# Nanobody design review: Legionella creatinine amidohydrolase

The target is creatinine amidohydrolase from Legionella.

Target sequence: MGSGIRMAEVSWPVIEQAFAANLPLIIPLGAGCKEHGLHLPMNTDLILAEYLAAWAIQHYPVLIAPTVQYSFFPSFSEYPGSATLSYEVAVNFFVDICTSWHQQGAKQFYVLNTGISTNQVLFEAAKRLENKAISFNYCDFSEVHNHPEIKGITKQKIGTHADELETSLILYIKPEMVDLMKAKPEENAAFPGPLTRNIEANDKTISVTGAWGNPTLATREKGKIVMKLLLEMLKKDFSRYFRL

Starting nanobody, numbered sequentially along the chain: EVQLVESGGGVVQPGGSLRLSCAASGFPLRYYVMYWYRQAAGIERELIAAIIPLGDTYYVDSVKGRFTISRDNSENTMYLQMNSLRAEDTGLYYCARAPYGDEGGYDSQKYVDSWGQGTLVTVSS

Predicted structure:
């Protein structure tokens, strides 16, 4: 039996006791409906967030909130089904739910963040919550890309979305959701804005499939390495912030 | 409070080099699109280079191969290494910040939400 508690699966007195015991409150964050090319499902970020949450609950005395599946994911508006909140709504969502739980006795919050654009949201939410004397931290999933071991195994030339590494992660944790026969290289030039289906664009990153990178280079073995490093980052944060 | 402070400008001969710095405070620069723009006298600001959160870079054709944008996330500072400088590179160089993932492209400064004061680069013989 794991050490942690899924908040949604217990009655409120169990949560009251957990707040009184100062268990950290973990908020998984992963898009439930956001395009990930042709070879990955729309809930790819949710799959990753739930895997990290399941790992946390097995190893640590934490509360796990329901996974946040809608947030600020603006880059994919040209691909039907890809929903995004506005920036300000996404920030206020975290400020409001954490303020509410803090008033009930929760002391420490941590977001299992699986996105890049959400770093802006979480940084701002952390600032607003700090002004309320509420502890709020999060992981920066993108930091794994700077690790030397990741640089050593990465063969794609460019890209960071439904790419070699993200596809490798899903191959490791839920391979039945990956259709590699549909993967195509999408190593087009970088632009700072959203992806575009318009192959004649000269001011956006072109992606016919919705991926950016080369998912055909993905392997389960690369996914295991990436996951190992993600978990090491989370272990360090849990030790640092919660002394676990 | 977001602040961007450029430094490193100066006078240099054609063919010379300069390194510009942009010190950011109030936010982690790695979360945002960071730009270098330049403005020659009597001309609108023009995009020179960009770096996105995961480190991929973009350059306009006139500086490709000569300029390199980079950053040091631990110092929260962005750089522009300028080599093989030409007279037409003379101008006021600005660093700028824009949200990542918004509708803008490299050439649309309307999405920039913060500007530095600029640092002057003069290339003269």
């Amino acid at each position: 039996m794991g050490s942690g508690i899924r908040m949604a699966e217990v009655s409120w007195p169990v949560i009251e006791q957990a707040f009184a015991a100062n268990l950290p409150l973990i908020i998984p964050l992963g898009a439930g409906c956001k395009e990930h090319g042709l070879h990955l499902p729309m809930n790819t970020d949710l799959i990753l967030a739930e895997y990290l949450a399941a790992w946390a609950i097995q190893h640590y005395p934490v509360l796990i909130a329901p996974t946040v599946q809608y947030s600020f994911f603006p880059s994919f508006s040209e691909y039907p089904g890809s929903a995004t909140l506005s920036y300000e709504v996404a920030v206020n969502f975290f400020v409001d739910i954490c303020t509410s739980w803090h008033q009930q006795g929760a002391k420490q919050f941590y977001v299992l963040n699986t996105g890049i654009s959400t770093n802006q949201v979480l940084f701002e939410a952390a600032k607003r919550l700090e002004n309320k004397a509420i502890s709020f931290n999060y992981c920066d999933f993108s930091e794994v890309h700077n690790h030397p071991e990741i640089k050593g195994i990465t063969k794609q030339k460019i890209g960071t979305h439904a790419d070699e590494l993200e596809t490798s992660l899903i191959l490791y944790i839920k391979p039945e959701m990956v259709d590699l026969m549909k993967a195509k290289p999408e190593e087009n030039a970088a632009f700072p804005g959203p992806l575009t289906r318009n192959i004649e664009a000269n001011d956006k990153t072109i992606s016919v499939t919705g991926a950016w990178g080369n998912p055909t280079l993905a392997t389960r073995e690369k996914g295991k390495i990436v996951m190992k490093l993600l978990l090491e980052m989370l272990k360090k944060d849990f030790s640092r912030y919660f002394r676990l | 409070e977001v602040q961007l402070v450029e430094s490193g400008g100066g006078v240099v001969q054609p063919g010379g080099s300069l390194r510009l710095s942009c010190a950011a405070s109030g936010f982690p620069l790695r979360y945002y699109v960071m730009y270098w723009y330049r403005q020659a006298a009597g001309i609108e600001r023009e995009l020179i280079a960009a770096i996105i959160p995961l480190g991929d870079t973009y350059y306009v054709d006139s500086v490709k191969g000569r300029f390199t944008i980079s950053r040091d996330n631990s110092e929260n500072t962005m750089y522009l290494q300028m080599n093989s400088l030409r007279a037409e590179d003379t101008g006021l160089y600005y660093c700028a910040r824009a949200p990542y993932g918004d509708e803008g492209g490299y050439d649309s400064q309307k999405y920039v939400d913060s500007w530095g004061q600029g640092t002057l680069v003069t290339v003269s013989s």

All structures and binding effects described here come from computation, and none has been measured.

## 1. D56R and G105I

In the starting design, the first reference, binder D56 in CDR2 rests against target I158 and W212, while G105 in CDR3 grazes target P192 and D203. Were the binder to take on D56R and G105I, the predicted result would be a large loss of binding.

R56 keeps only W212. I105 settles on P192, but binder V33 loses that proline and binder I52 loses W212. Either the charge reversal or the added bulk could be responsible.

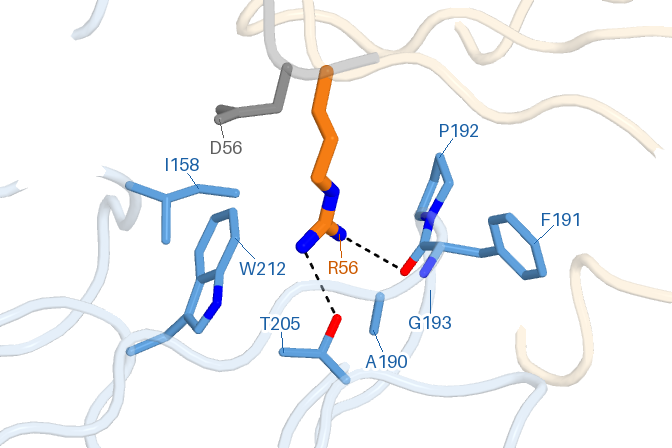
D56R, with the old side chain in gray, the new one in orange and target residues including I158 and W212 in blue. Here and below, any dashes link polar atoms that lie close in one sampled model; the text counts only contacts that most of the models share.

## 2. P28L and G105I

P28L replaces a CDR1 proline that lies against target F123, and G105I again enlarges the glycine near target P192. Computed for this pair: weaker binding to the target.

L28 still meets F123, but I105 finds no stable partner and binder Y106 loses target F191. Both variants containing G105I fall behind, which casts suspicion on that edit without isolating it.

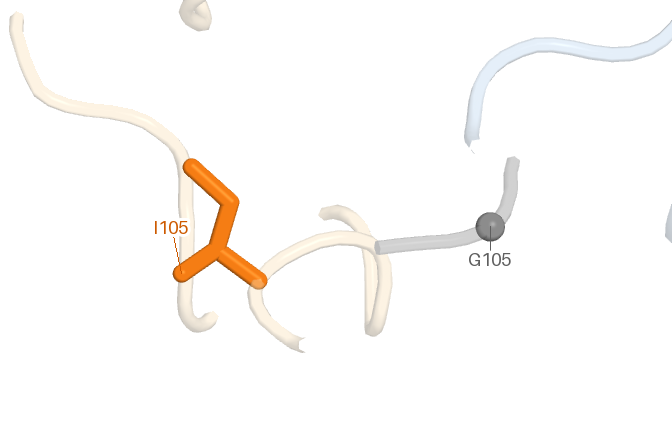
G105I, with the old binder overlaid on the new pose and no target residue near enough to draw.

## 3. Y31G and V33L

In CDR1, binder Y31 sits among target N119, F123, Y138 and D140 and hydrogen-bonds to Y138, while V33 touches target P192. Incorporating Y31G and V33L is expected to reduce affinity sharply.

The binder can no longer be placed reliably, so its new contacts are unknown. Removing a well-embedded aromatic ring is a plausible cause, though the larger leucine may contribute.

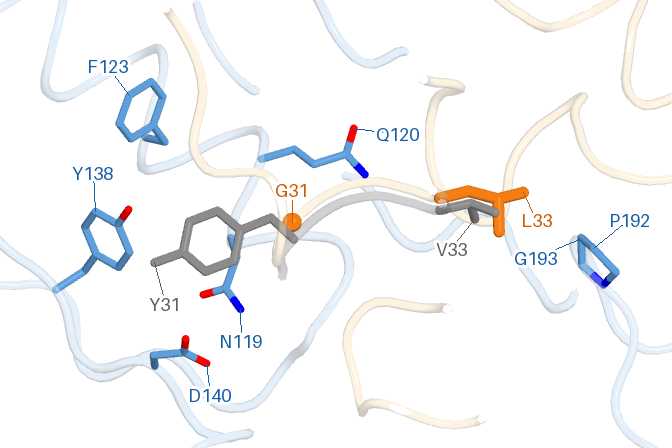
Y31G and V33L, with target N119, F123, Y138, D140 and P192.

## 4. G101V and Y106F

In CDR3, binder G101 brushes target P74 and S75, and Y106 leans on target F191 and P192. Benchmarked against the reference, the G101V and Y106F variant ranks lower for predicted binding.

The binder shifts, bringing F106 onto target P194 and K204, while V101 makes only glancing contact. Binder Y100 loses target I116 and its backbone hydrogen bond to target Q120, so the cost may lie in displacing the loop.

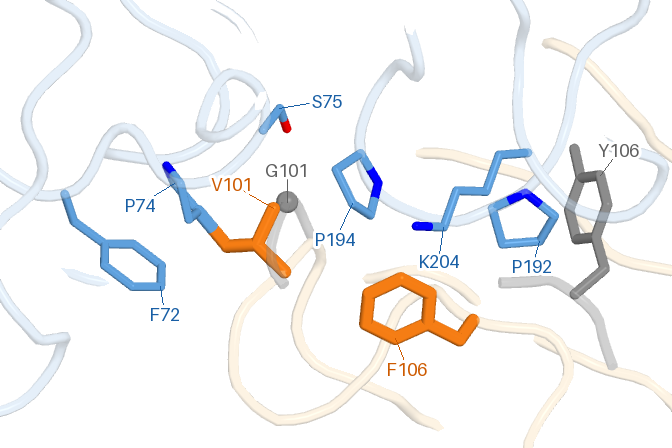
Y106F and G101V near target P74, P192, P194 and K204, with the old binder overlaid on the new pose.

## 5. D56G and T57I

These CDR2 edits replace binder D56, which contacts target I158 and W212, and T57, which just reaches target A190. Modelled binding under D56G and T57I is roughly preserved, and the reference stays.

G56 only skims A190 and W212, and I57 remains at the margin. The aspartate's packing therefore seems dispensable, unless the isoleucine compensates in a way the contacts do not show.

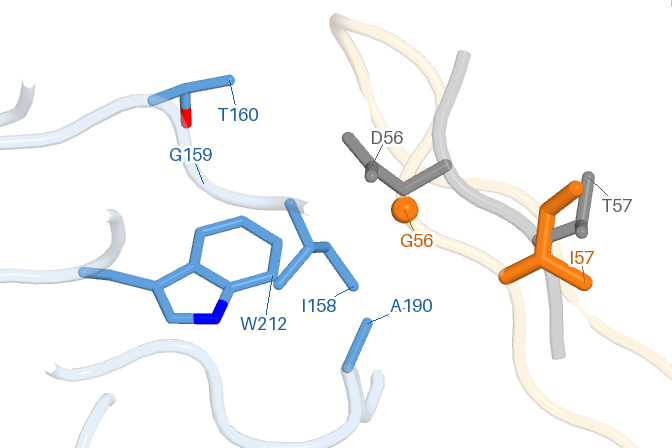
D56G and T57I, with target I158, A190 and W212.

## 6. Y31K and Y100N

Binder Y31 occupies the patch around target F123 and Y138. Y100 in CDR3 lies against target I116 and S117 and makes a backbone hydrogen bond to target Q120. With Y31K and Y100N, binding drops steeply, per the model.

No dependable pose emerges. Trading two aromatic rings for polar side chains probably removes too much packing surface, although their separate contributions are unknown.

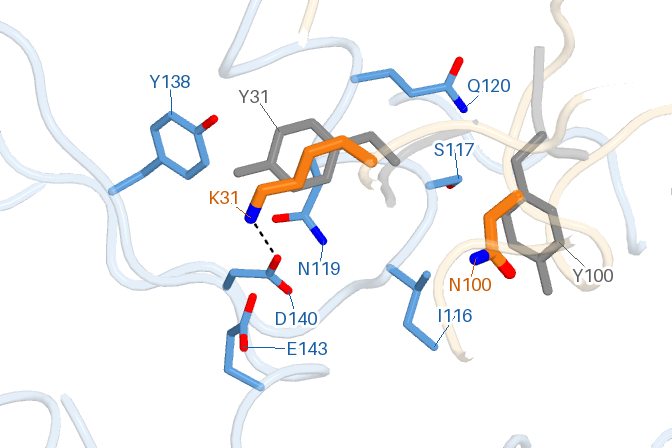
Y31K and Y100N, with target I116, S117, Q120 and Y138.

## 7. Y31Q and D56F

Y31Q replaces the binder tyrosine bonded to target Y138, and D56F replaces the aspartate beside target I158 and W212. Were the binder to adopt both, the expected result would be a loss of binding.

Q31 keeps target N119 and hydrogen-bonds to target D140, but gives up F123 and Y138. F56 adds target T160 and A190, while binder Y100 loses target S117. Every variant lacking Y31 has fared worse, suggesting that a polar contact cannot stand in for its ring.

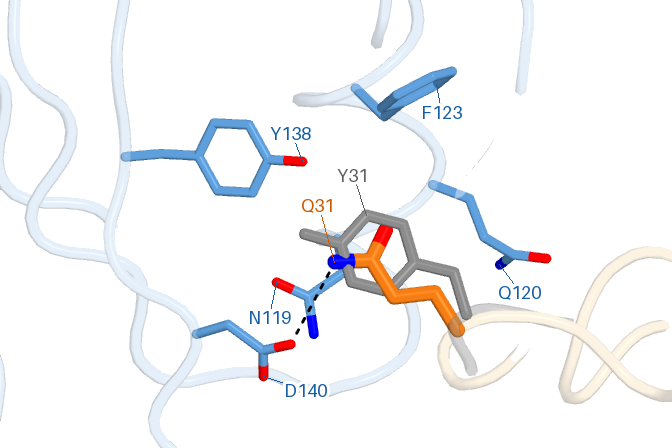
Y31Q, with target N119, F123, Y138 and D140.

## 8. F27V and D102G

Binder F27 in CDR1 contacts target F123, and D102 in CDR3 lightly touches target P74, G193 and P194. Computed for F27V and D102G: essentially unaltered binding, and neither edit is kept.

V27 still reaches F123, and G102 has the same faint contacts as the aspartate. In this pose, neither position appears to need its original side chain.

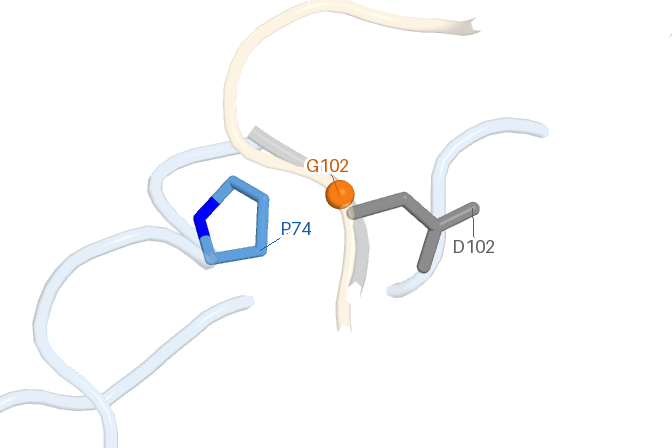
D102G beside target P74.

## 9. G101W and Y106Q

Binder G101 lies at the edge of target P74 and S75, and Y106 rests on target F191 and P192. Incorporating G101W and Y106Q is predicted to leave affinity about the same, so the starting design remains the reference.

Neither new side chain packs firmly. The backbone hydrogen bond to target Q120 passes from binder Y100 to Y31, and binder Y58 picks up P192, perhaps offsetting the lost tyrosine.

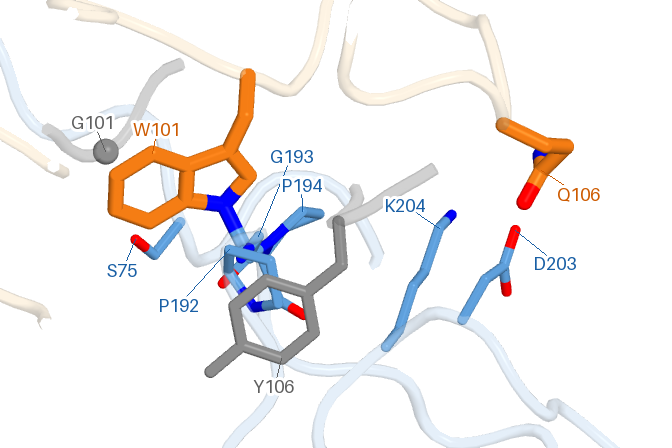
G101W and Y106Q near target S75, P192, P194 and D203, with the old binder overlaid on the new pose.

## 10. P99K and G104F

Both CDR3 residues are only loosely engaged, P99 with target Q120 and G104 with target P192, G193 and P194. Compared with the reference, the P99K and G104F variant ranks higher for predicted binding and becomes the new reference.

The pose shifts, and F104 nestles among target S75, F76, G193, L195, T205 and W212. K99 has no lasting contact, but binder Y31 and G101 gain backbone hydrogen bonds to Q120. Filling a largely hydrophobic pocket probably outweighs the packing lost at binder V33, D56 and Y100, though removing the proline may also help the loop rearrange.

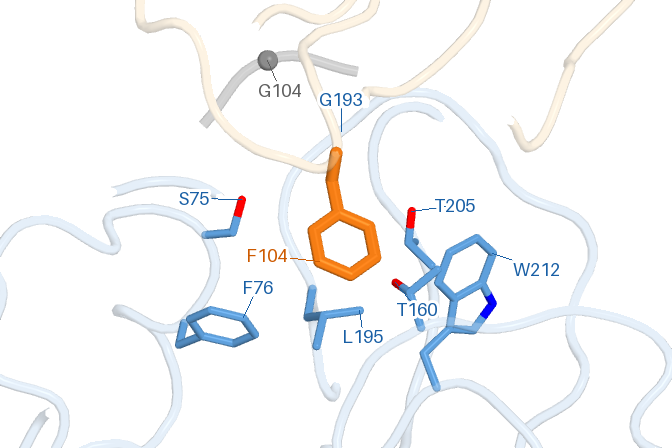
G104F among target F76, L195, T205 and W212, with the old binder overlaid on the new pose.

## 11. P28G and Y58N

In the new reference, binder P28 touches target F123, and Y58 in CDR2 spans target A190, F191 and P192. Predicted binding under P28G and Y58N is severely impaired.

G28 and N58 retain only traces of those contacts, and binder A50 and D102 lose target P192 and P74, respectively. Thinning two separate packing sites at once likely explains the drop.

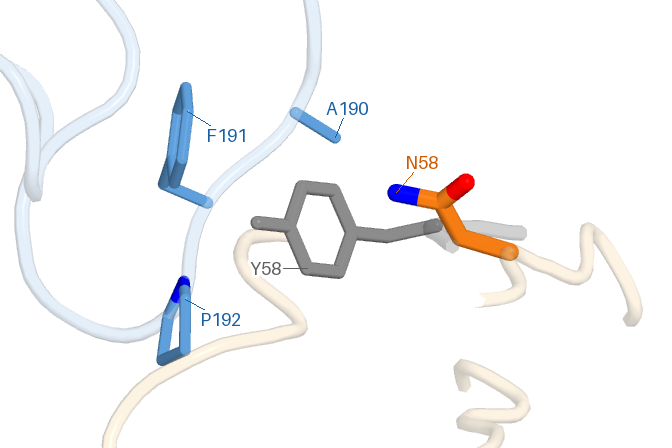
Y58N, with target A190, F191 and P192.

## 12. R30G and Y100Q

Binder R30 in CDR1 forms a salt bridge with target D140, while Y100 now only grazes target F72 and Q120. With R30G and Y100Q, binding rises, per the model, and both edits enter the reference.

The salt bridge disappears, and Q100 contacts target Y87. Binder G101 and E103 gain backbone hydrogen bonds to target S75, and E103 also bonds to the backbone of target S117. A better-seated CDR3 may account for the gain, but either edit could bring that about.

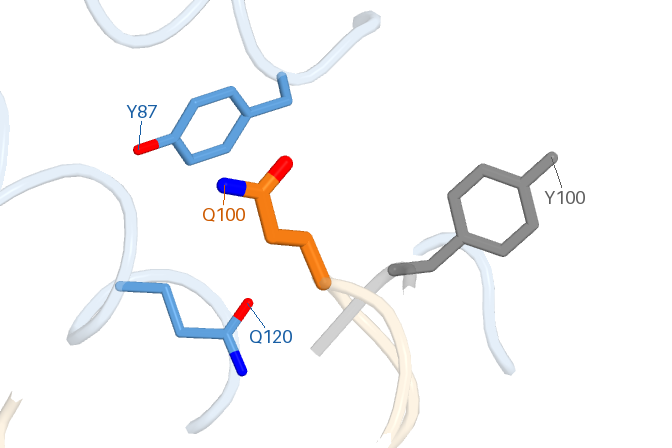
Y100Q, with target Y87 and Q120.

## 13. Q100Y and D107L

Binder Q100 lies against target Y87, and D107 in CDR3 against target F191. Were the binder to take on Q100Y and D107L, the predicted result would be an improvement in binding. This variant becomes the reference.

The binder shifts again. The restored Y100 meets target F72 and P74, and L107 both packs against target P192 and forms a backbone-to-backbone hydrogen bond with it. Binder I52 and D56 reach F191, and K99 replaces Y31 as a backbone partner of target Q120. Leucine plausibly suits this nonpolar stretch better than aspartate, although its effect cannot be separated from the tyrosine's.

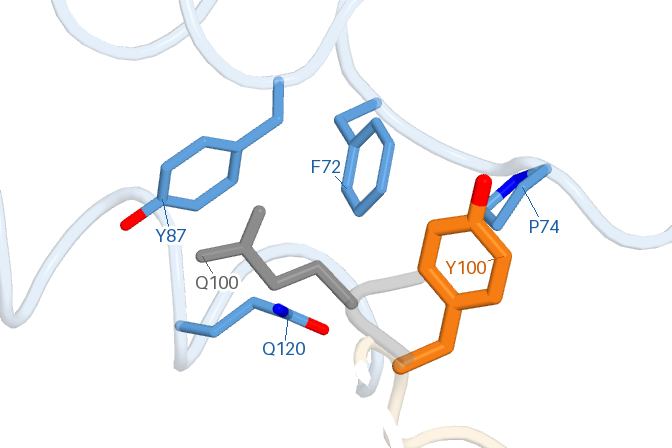
Q100Y, with target F72, P74, Y87 and Q120.

## 14. L54N and F104Q

Binder L54 in CDR2 contacts target S142, H145 and T160, and F104 fills the pocket lined by target F76, L195 and W212. Computed for L54N and F104Q: much weaker binding to the target.

In an altered pose, N54 keeps only T160. Q104 holds W212 and makes a backbone hydrogen bond with target G193, but loses S75, F76, L195 and T205. The polar amides apparently cannot replace the hydrophobic packing.

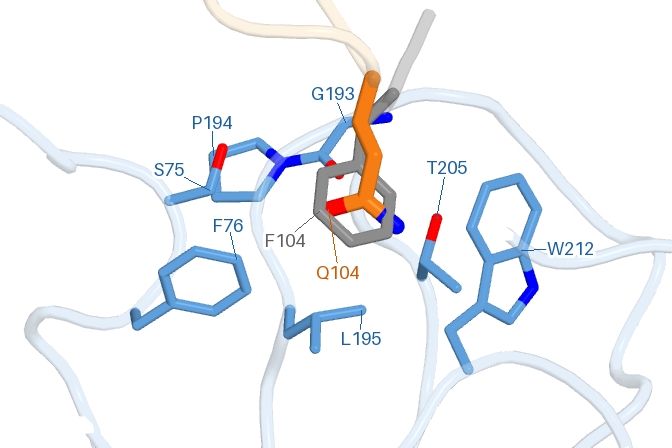
F104Q, with target F76, G193, L195 and W212.

## 15. D102E and F104Y

Binder D102 now hydrogen-bonds to target S75 and touches target S117, while F104 reaches target T205 within its pocket. Incorporating D102E and F104Y is predicted to reduce affinity greatly.

E102 trades its predecessor's contacts for target P74. Y104 stays in the pocket but loses T205, and binder G105 and Y106 lose their backbone hydrogen bonds to target F191 and P192. The fit seems tight enough that an extra methylene, an extra hydroxyl or the two together disturb the loop.

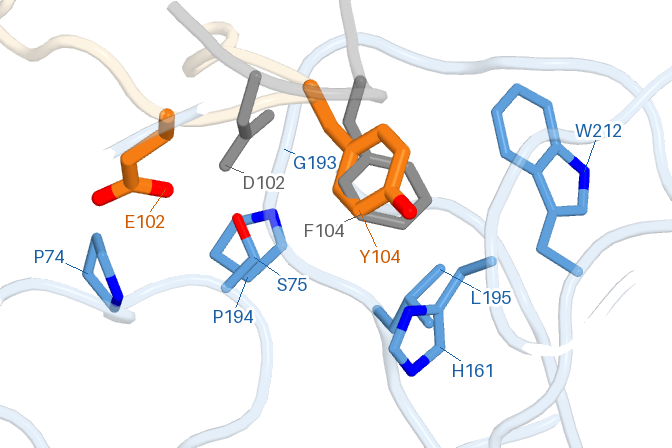
F104Y and D102E, with target P74, S75, L195 and W212.

## What the predictions favor

The best design is variant 13, which carries R30G, P99K, G104F and D107L. It ranks far above the start for predicted binding, and its interface is modelled with confidence.

Final sequence: EVQLVESGGGVVQPGGSLRLSCAASGFPLGYYVMYWYRQAAGIERELIAAIIPLGDTYYVDSVKGRFTISRDNSENTMYLQMNSLRAEDTGLYYCARAKYGDEFGYLSQKYVDSWGQGTLVTVSS

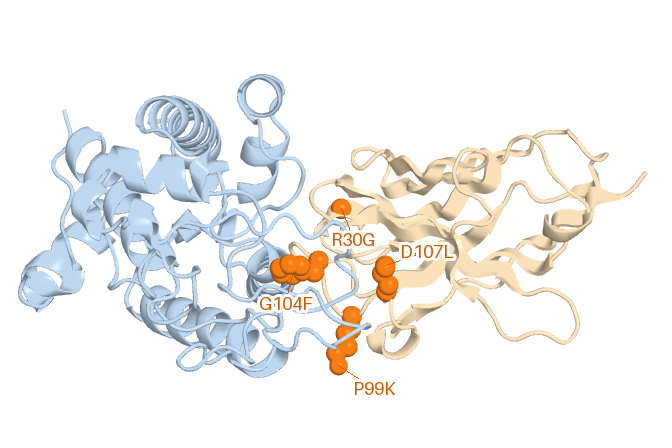
The final complex, with the target in pale blue, the binder in pale orange and side chains that differ from the start as orange spheres.

The predictions favor a binder whose CDR3 carries much of the interface. That means phenylalanine at 104 for the pocket formed by target F76, L195, T205 and W212, leucine at 107 against target P192, and a short aspartate at 102 bonded to target S75. Binder Y100 covers target F72 and P74, though a variant with glutamine there also improves. Backbone geometry appears important too: binder residues 105 to 107 pair with target F191 and P192, and K99 and G101 bond to target Q120.

Outside CDR3, the favored pattern is tyrosine at 31 against target F123 and Y138, supported by binder P28 and Y32, and leucine at 54 against target S142, H145 and T160. The salt bridge from binder position 30 appears unnecessary.

Because all edits come in pairs, the cautions are inferences. The predictions argue against small or nonaromatic polar replacements for binder Y31, glutamine or tyrosine at 104, asparagine at 54, glutamate at 102, isoleucine at 105, arginine at 56, and trimming P28 and Y58 together.